Interviewer: The target is an HxlR family transcriptional regulator: MKNFHHAENCPIRDILSRLSSKWAMLILITLDANEVMRFNDLQKSIGDISQRMLSVTLRTLEADGLIGRKAYPEIPPRVEYSLTPRGLSLIPYLEGLVGWALANMPQIMNEREEKVV

The starting binder is a nanobody: QVQLVESGGGLVQAGGSLRLSCAASGRIDNNYILGWFRQAPGKEREFVAAIFGHSGSTYYADSVKGRFTISRDNAKNTVYLQMNSLKPEDTAVYYCAAIHLSVLFVGSPDDDVYWGQGTQVTVSS

A model of the two together, with the target as the first chain:
């Protein structure tokens, strides 16, 4: 019937792979924190991201329906990015992952040092 | 530039309570996670609690869950740590931190991680 895991890998793995980019997670949580942002404002807020990488990641997130892009017919044109309802629904899980990492980081780092020695 | 100033530390009997405050000056916005860390003599600095600037979601170290509560007042640009049922093991210098979201994911050495000077908490038996 449908070949949802054909030559492109499992759809669930594909979704998770695209989300696991450090830039993807950072863009999503930054848009949650600031609600609506223009490209240059988003780039400034994130810092060390190239214009190309930001553009590629935004297109990926838009294609997956996690962010919306809205162009206003102004002169010059104004383009804004924001989370969709689907993107918003993901935010608690991203925050949970960050919180878990903060809470467990000292123990994890200590155990790594003990095993290396 | 961001400056963080902790207050509220002191000496308290085991089982007692203290409330720490951390006043932030400068540009703390929703792009920061605010938190508390502590360092006991001879030990590494450890995580205590964090709160997300926008969502208000909170996270705690296992050792303080159920006893400590982090909160913030956006109007005063202040984060609080309510510490109840204190134990001698909670004795440490407590540091306020403001961690920019970008630091957590991309790790630039010059990113916006700001620390306070610390406030001493001593819990006697």
């Amino acid at each position: 019937m449908k070949n949802f895991h054909h030559a492109e890998n499992c759809p669930i793995r594909d979704i998770l792979s695209r989300l696991s980019s450090k830039w993807a997670m950072l863009i999503l949580i930054t848009l949650d924190a600031n609600e609506v942002m223009r490209f240059n404002d988003l780039q400034k807020s994130i810092g060390d991201i190239s214009q190309r990488m930001l553009s590629v990641t935004l297109r990926t997130l838009e294609a997956d329906g996690l962010i919306g892009r809205k162009a206003y017919p102004e002169i010059p044109p104004r383009v804004e990015y924001s989370l969709t309802p689907r993107g918003l629904s993901l935010i608690p899980y991203l925050e949970g992952l960050v919180g878990w990492a903060l809470a467990n980081m000292p123990q994890i780092m200590n155990e790594r040092e003990e095993k290396v020695v | 530039q961001v400056q963080l100033v902790e207050s509220g530390g002191g000496l308290v009997q085991a089982g007692g309570s203290l409330r720490l405050s951390c006043a932030a000056s400068g540009r703390i916005d929703n792009n920061y996670i605010l938190g508390w860390f502590r360092q006991a003599p001879g030990k590494e600095r450890e995580f205590v609690a964090a709160i997300f600037g926008h969502s208000g979601s909170t996270y705690y170290a296992d050792s303080v869950k159920g006893r400590f509560t982090i909160s913030r007042d956006n109007a005063k640009n202040t984060v609080y740590l309510q510490m109840n049922s204190l134990k001698p093991e909670d004795t440490a210098v407590y540091y306020c931190a403001a961690i920019h979201l970008s630091v957590l994911f991309v790790g630039s050495p010059d990113d916006d991680v700001y620390w306070g000077q610390g406030t001493q908490v001593t819990v006697s038996s």

How does it sit?

Designer: Across the target's helices. In CDR3, Phe105 lies against target Met25, Leu26, Ile29 and Val98. CDR2 hydrogen-bonds to target Glu95, and CDR1 meets target Ala33 and Asn34. Numbering is sequential along each chain, not by antibody convention. All structures and binding changes here are computed rather than measured.

Interviewer: Classify the N30H/A50Q/F52W/V106I variant as affinity-enhancing, affinity-reducing or neutral.

Designer: Binder Asn30 touches target Ala33, Ala50 grazes target Leu102, Phe52 meets target Glu95 and Val98, and Val106 meets target Lys22 and Trp23. The prediction is affinity-reducing. Gln50 bonds to target Gly99's backbone, but Ile106 disengages and framework Phe47 leaves target Leu102, so lost packing may dominate.

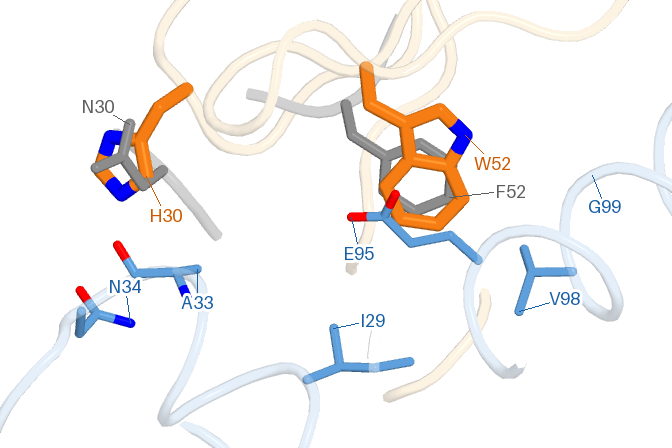
F52W and N30H near target Ala33, Glu95 and Val98, with old side chains gray, new ones orange and target residues blue. Each close-up shows one of several predicted models, with close polar atoms joined by dashes; the text counts only contacts that most of the models share.

Interviewer: Might N31Y/F52N/H100Y/S102K bind more poorly?

Designer: Besides Phe52's packing, Asn31 bonds to target Asn34, while His100 and Ser102 brush target Ser45. Yes, poorer binding is expected. Lys102 pairs with target Asp48, but the other three new residues make no lasting contact, probably outweighing that salt bridge.

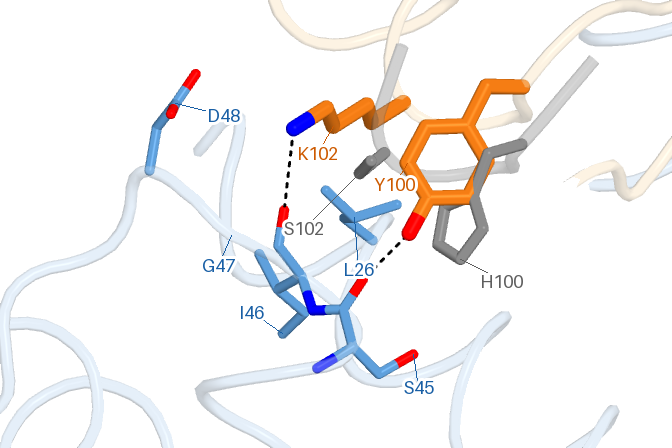
S102K and H100Y near target Leu26, Ser45 and Asp48.

Interviewer: What happens to binding with F52I/L101E?

Designer: This replaces Phe52 again, plus Leu101, which rests on target Ile29. Predicted binding weakens. The pose shifts, Glu101 pairs with target Lys22 but approaches target Asp48, and Ile52 loses contact. Charge repulsion and lost packing may both contribute.

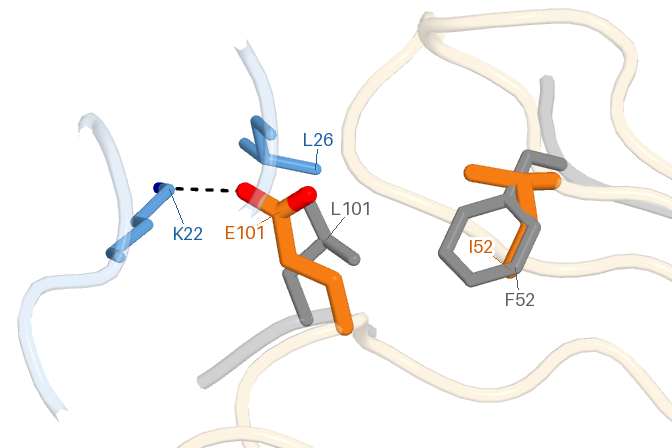
L101E and F52I near target Lys22 and Leu26, with the old binder overlaid on the new pose.

Interviewer: How would you classify N31E/F52R/V106L?

Designer: The originals touch target Asn34, Glu95 with Val98, and Lys22 with Trp23, respectively. It is predicted to enhance affinity and becomes the running best. Arg52 forms salt bridges with target Asp32 and Glu95 and bonds to target Ile29's backbone. Glu31 adds target Ser45, and Leu106 adds target Leu26. A positive charge between two acids plausibly helps, though the three substitutions arrive together.

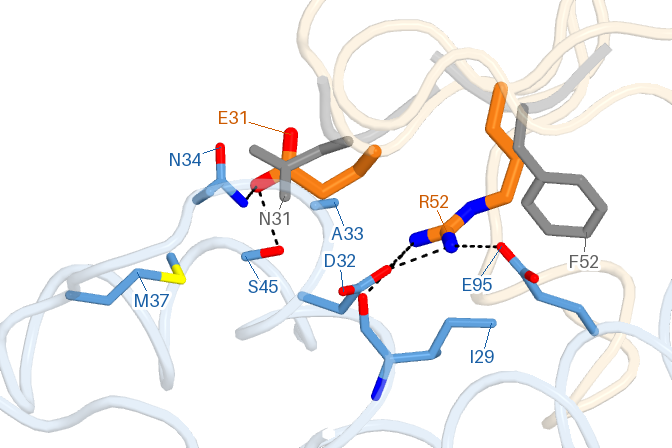
F52R and N31E near target Asp32, Asn34, Ser45 and Glu95.

Interviewer: Should we expect poorer binding from A50M/H54K?

Designer: Ala50 grazes target Leu102, and His54 now bonds to target Glu35. No, predicted binding is similar, so the running best stays. Met50 reaches target Val98 and Gly99, and Lys54 pairs with target Glu35, but binder Tyr59 loses some packing, perhaps cancelling the gains.

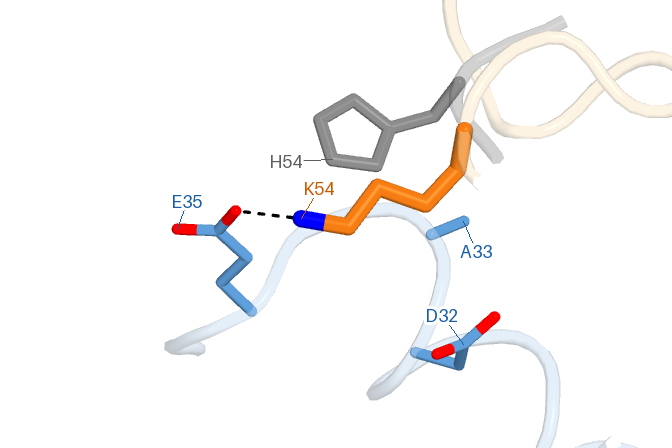
H54K near target Asp32, Ala33 and Glu35.

Interviewer: What if we go with N30L/L104M/F105W?

Designer: Asn30 bonds to target Ala33's backbone, Leu104 touches target Leu102, and Phe105 occupies its hydrophobic patch. Modelled binding gets weaker. In a shifted pose, Leu30 meets target Ser45, Met104 meets target Val98, and Trp105 leaves target Ile29 and Val98. The larger ring may fit poorly, though it isn't changed alone.

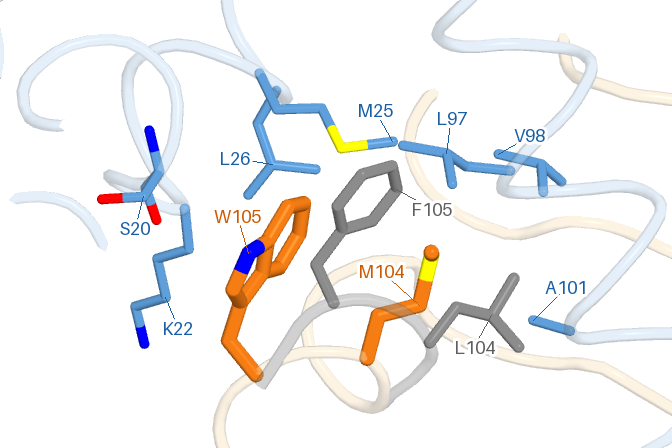
F105W and L104M near target Met25, Leu26 and Val98, with the old binder overlaid on the new pose.

Interviewer: Classify A50S/Y59A/L101V.

Designer: Tyr59 spans target Glu95, Val98, Gly99 and Leu102, Ala50 grazes that leucine, and Leu101 meets target Ile29. It is predicted to be strongly affinity-reducing. Ser50 and Val101 keep those contacts, whereas Ala59 hardly reaches target Gly99, making the missing ring the likeliest cause.

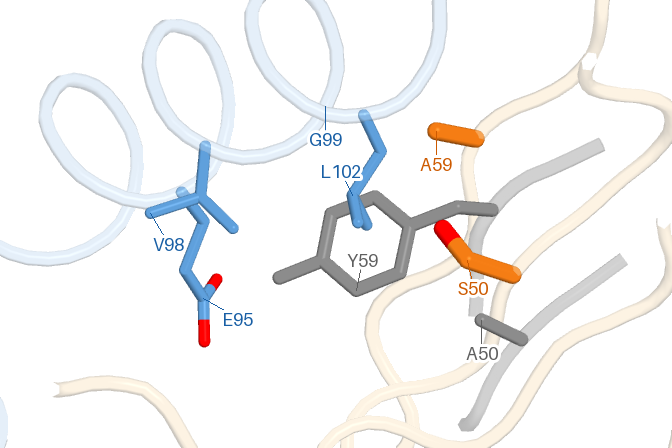
Y59A and A50S near target Glu95, Val98, Gly99 and Leu102.

Interviewer: Might Y59R/S102N weaken binding?

Designer: Tyr59 covers that same stretch, and Ser102 skims target Leu26. Yes, weaker binding is expected. Asn102 gains bonds to the target backbone at Ser45 and Ile46, but Arg59 retains only target Gly99. A flat ring probably covers the helix around this glycine better.

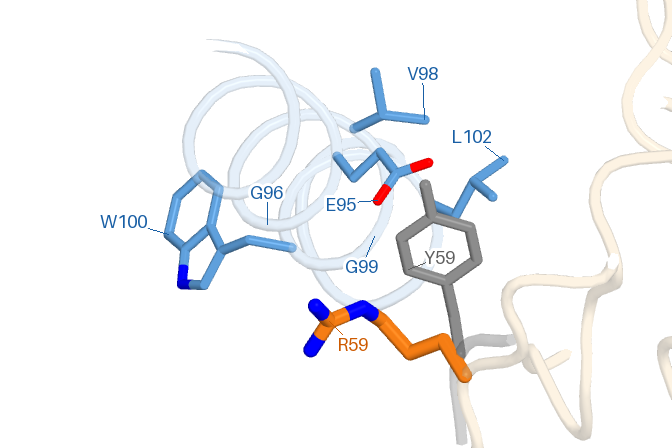
Y59R near target Glu95, Val98, Gly99 and Leu102.

Interviewer: What happens with I33H/G53V/P109G/V113E?

Designer: Only Ile33 reaches the target, lightly, at Val98 and Leu102. Predicted binding improves, giving a new running best. His33 grazes target Val98 and the others stay out of contact. The pose shifts, with Arg52 settling against target Glu95 and His54 bonding to target Asp32's backbone. The contacts don't reveal which substitution helps.

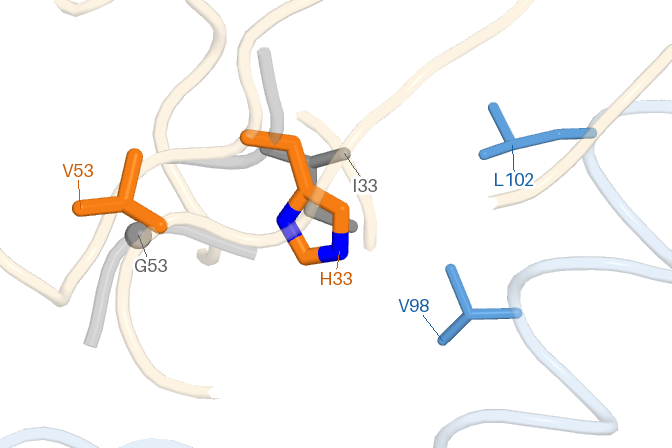
I33H and G53V, with target Val98 and Leu102.

Interviewer: Is H33Y/D112L enhancing, reducing or neutral?

Designer: His33 just reaches target Val98, and Asp112 has no stable target contact. The prediction is affinity-enhancing, and both carry forward. Tyr33 rests against target Val98, Leu112 stays off the target, and Ser102 gains bonds to the target backbone at Ser45 and Ile46. The larger ring may fill space better, though Leu112 could act indirectly.

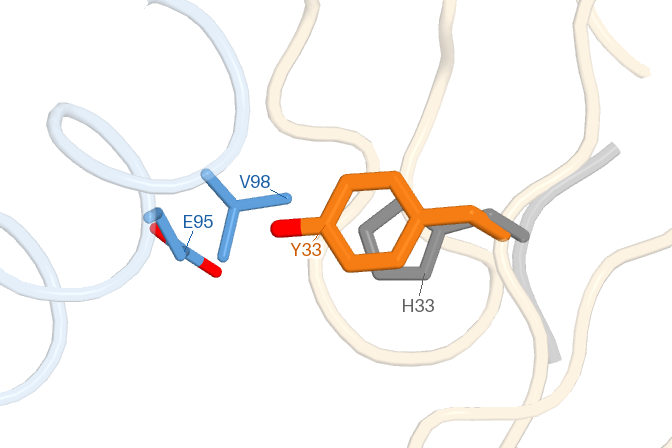
H33Y near target Glu95 and Val98.

Interviewer: Might Y33V/S55K/L101S/L104Y bind less well?

Designer: Tyr33 and, faintly, Leu104 touch target Val98, Ser55 bonds to target Glu95, and Leu101 meets target Ile29. Yes, far poorer binding is expected. Lys55 pairs with target Asp32 and Tyr104 meets target Val98, but Val33 and Ser101 scarcely reach the target. Lost hydrophobic packing probably dominates.

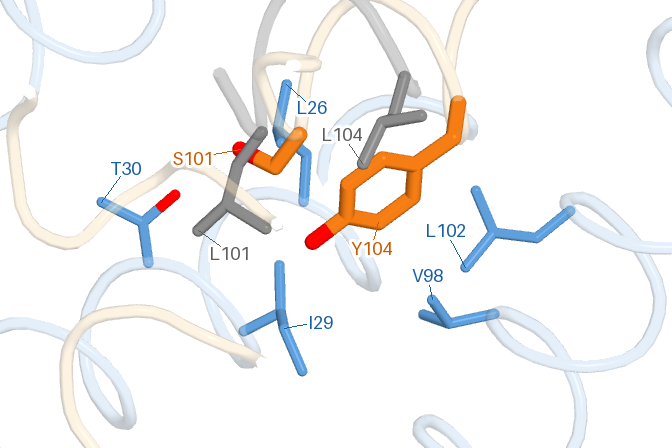
L101S and L104Y near target Leu26, Ile29 and Val98.

Interviewer: What does Y33F/R52H/Y59N/L104Y do to binding?

Designer: Tyr33 and Leu104 sit by target Val98, Arg52 bridges the two acids, and Tyr59 now covers target Gly99 and Trp100. Predicted binding gets much weaker. No reliable pose emerges, so blaming lost salt bridges or ring packing is conjecture.

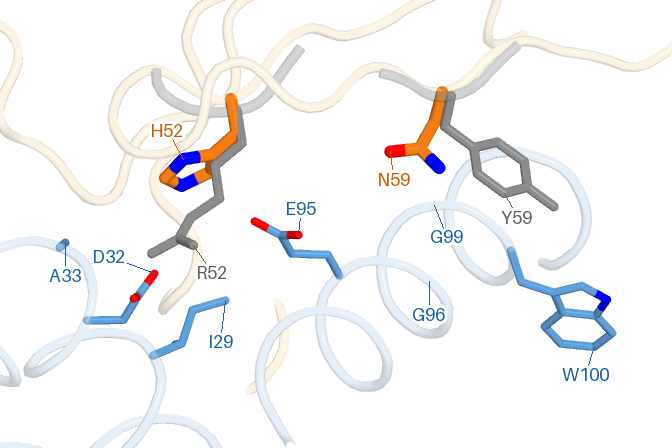
R52H and Y59N overlaid on the earlier design's pose, near target Asp32, Glu95, Gly99 and Trp100.

Interviewer: Classify Y33V/R52F/D110E.

Designer: Tyr33 meets target Val98, Arg52 holds target Asp32 and Glu95, and Asp110 lies off the interface. It is computed to be affinity-reducing. Phe52 contacts target Glu95 and Val98 without salt bridges, Val33 only brushes target Leu102, and Glu110 stays clear. Losing either the charge or Tyr33's ring could matter.

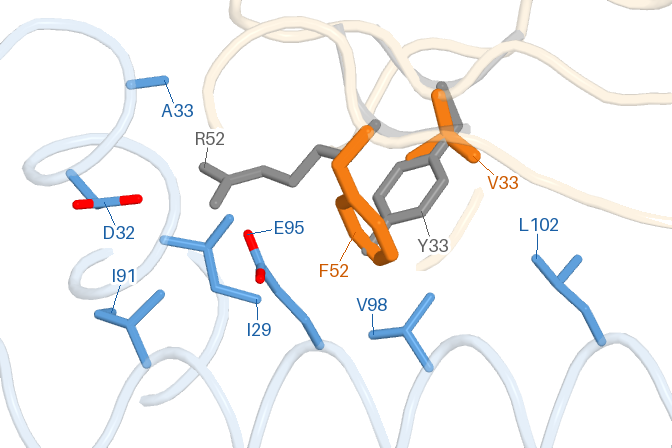
R52F and Y33V near target Asp32, Glu95 and Val98.

Interviewer: Would you expect L104P/S108T to bind more poorly?

Designer: Leu104 only skims target Val98 and Leu102, and Ser108 skims target Asp48. Yes, much poorer binding is predicted. Pro104 grazes target Val98, Thr108 loses contact, and Ser102 loses its bonds to the target backbone. Proline restricts the main chain and may distort CDR3.

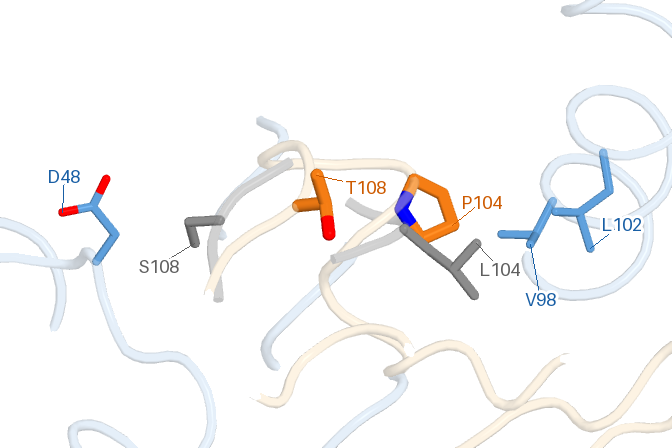
L104P and S108T, with target Asp48, Val98 and Leu102.

Interviewer: What happens if we choose A50H/Y59I/F105P/S108K?

Designer: Ala50 and Ser108 make glancing contacts, Tyr59 covers target Gly99 and Trp100, and Phe105 fills its patch. Modelled binding weakens greatly. His50 meets target Leu102 and Lys108 pairs with target Asp48, but Ile59 keeps only target Gly99 and Pro105 vacates the patch. Removing both rings is the likely cost.

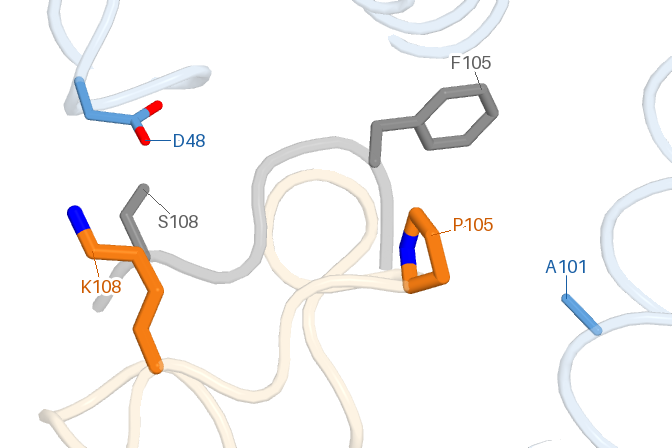
F105P and S108K near target Asp48 and Ala101, with the old binder overlaid on the new pose.

Interviewer: How would you classify E31N/L106V?

Designer: Glu31 bonds to target Asn34 and Ser45, and Leu106 meets target Lys22, Trp23 and Leu26. It is predicted to be neutral and isn't kept. Asn31 retains target Asn34, and Val106 keeps the same partners. Since these reversions change little, Arg52 probably drives the earlier N31E/F52R/V106L gain.

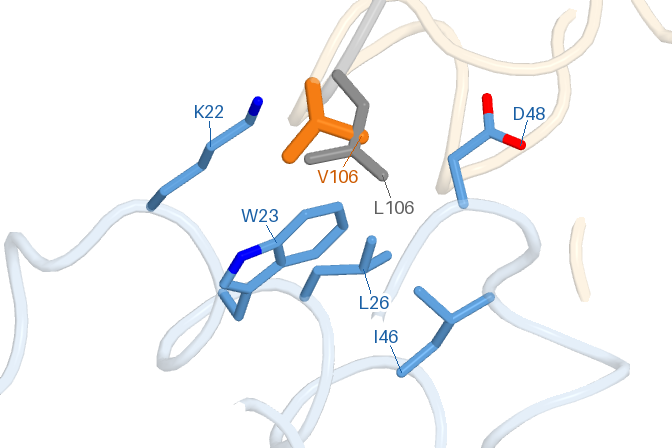
L106V near target Lys22, Trp23 and Leu26.

Interviewer: Which design is best overall?

Designer: The one carrying N31E/I33Y/F52R/G53V/V106L/P109G/D112L/V113E, which has a confidently modelled interface and far better predicted binding than the start: QVQLVESGGGLVQAGGSLRLSCAASGRIDNEYYLGWFRQAPGKEREFVAAIRVHSGSTYYADSVKGRFTISRDNAKNTVYLQMNSLKPEDTAVYYCAAIHLSVLFLGSGDDLEYWGQGTQVTVSS

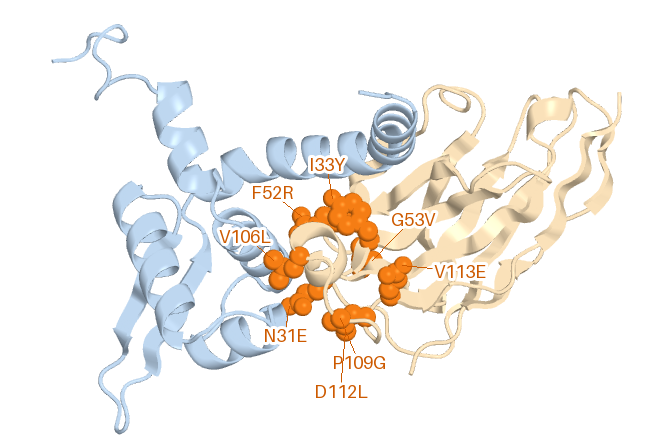
The final complex, with the target pale blue, the binder pale orange and side chains differing from the start as orange spheres.

Interviewer: What does this target want from a binder?

Designer: The predictions favor Arg52 between target Asp32 and Glu95, supported by aromatic and hydrophobic packing: Tyr33 on target Val98, Tyr59 over target Gly99 and Trp100, Leu101 on target Ile29, and Phe105 against target Met25, Leu26, Ile29 and Val98. Polar Asn30, His54 and Ser102 bond to the target backbone. Binder position 31 accepts glutamate or asparagine, and 106 leucine or valine.

They disfavor variants that strip those rings, make binder position 101 polar, or put proline at 104 or 105, although that evidence comes from combined substitutions. A new salt bridge to target Asp48 does not rescue predicted binding when central packing is lost.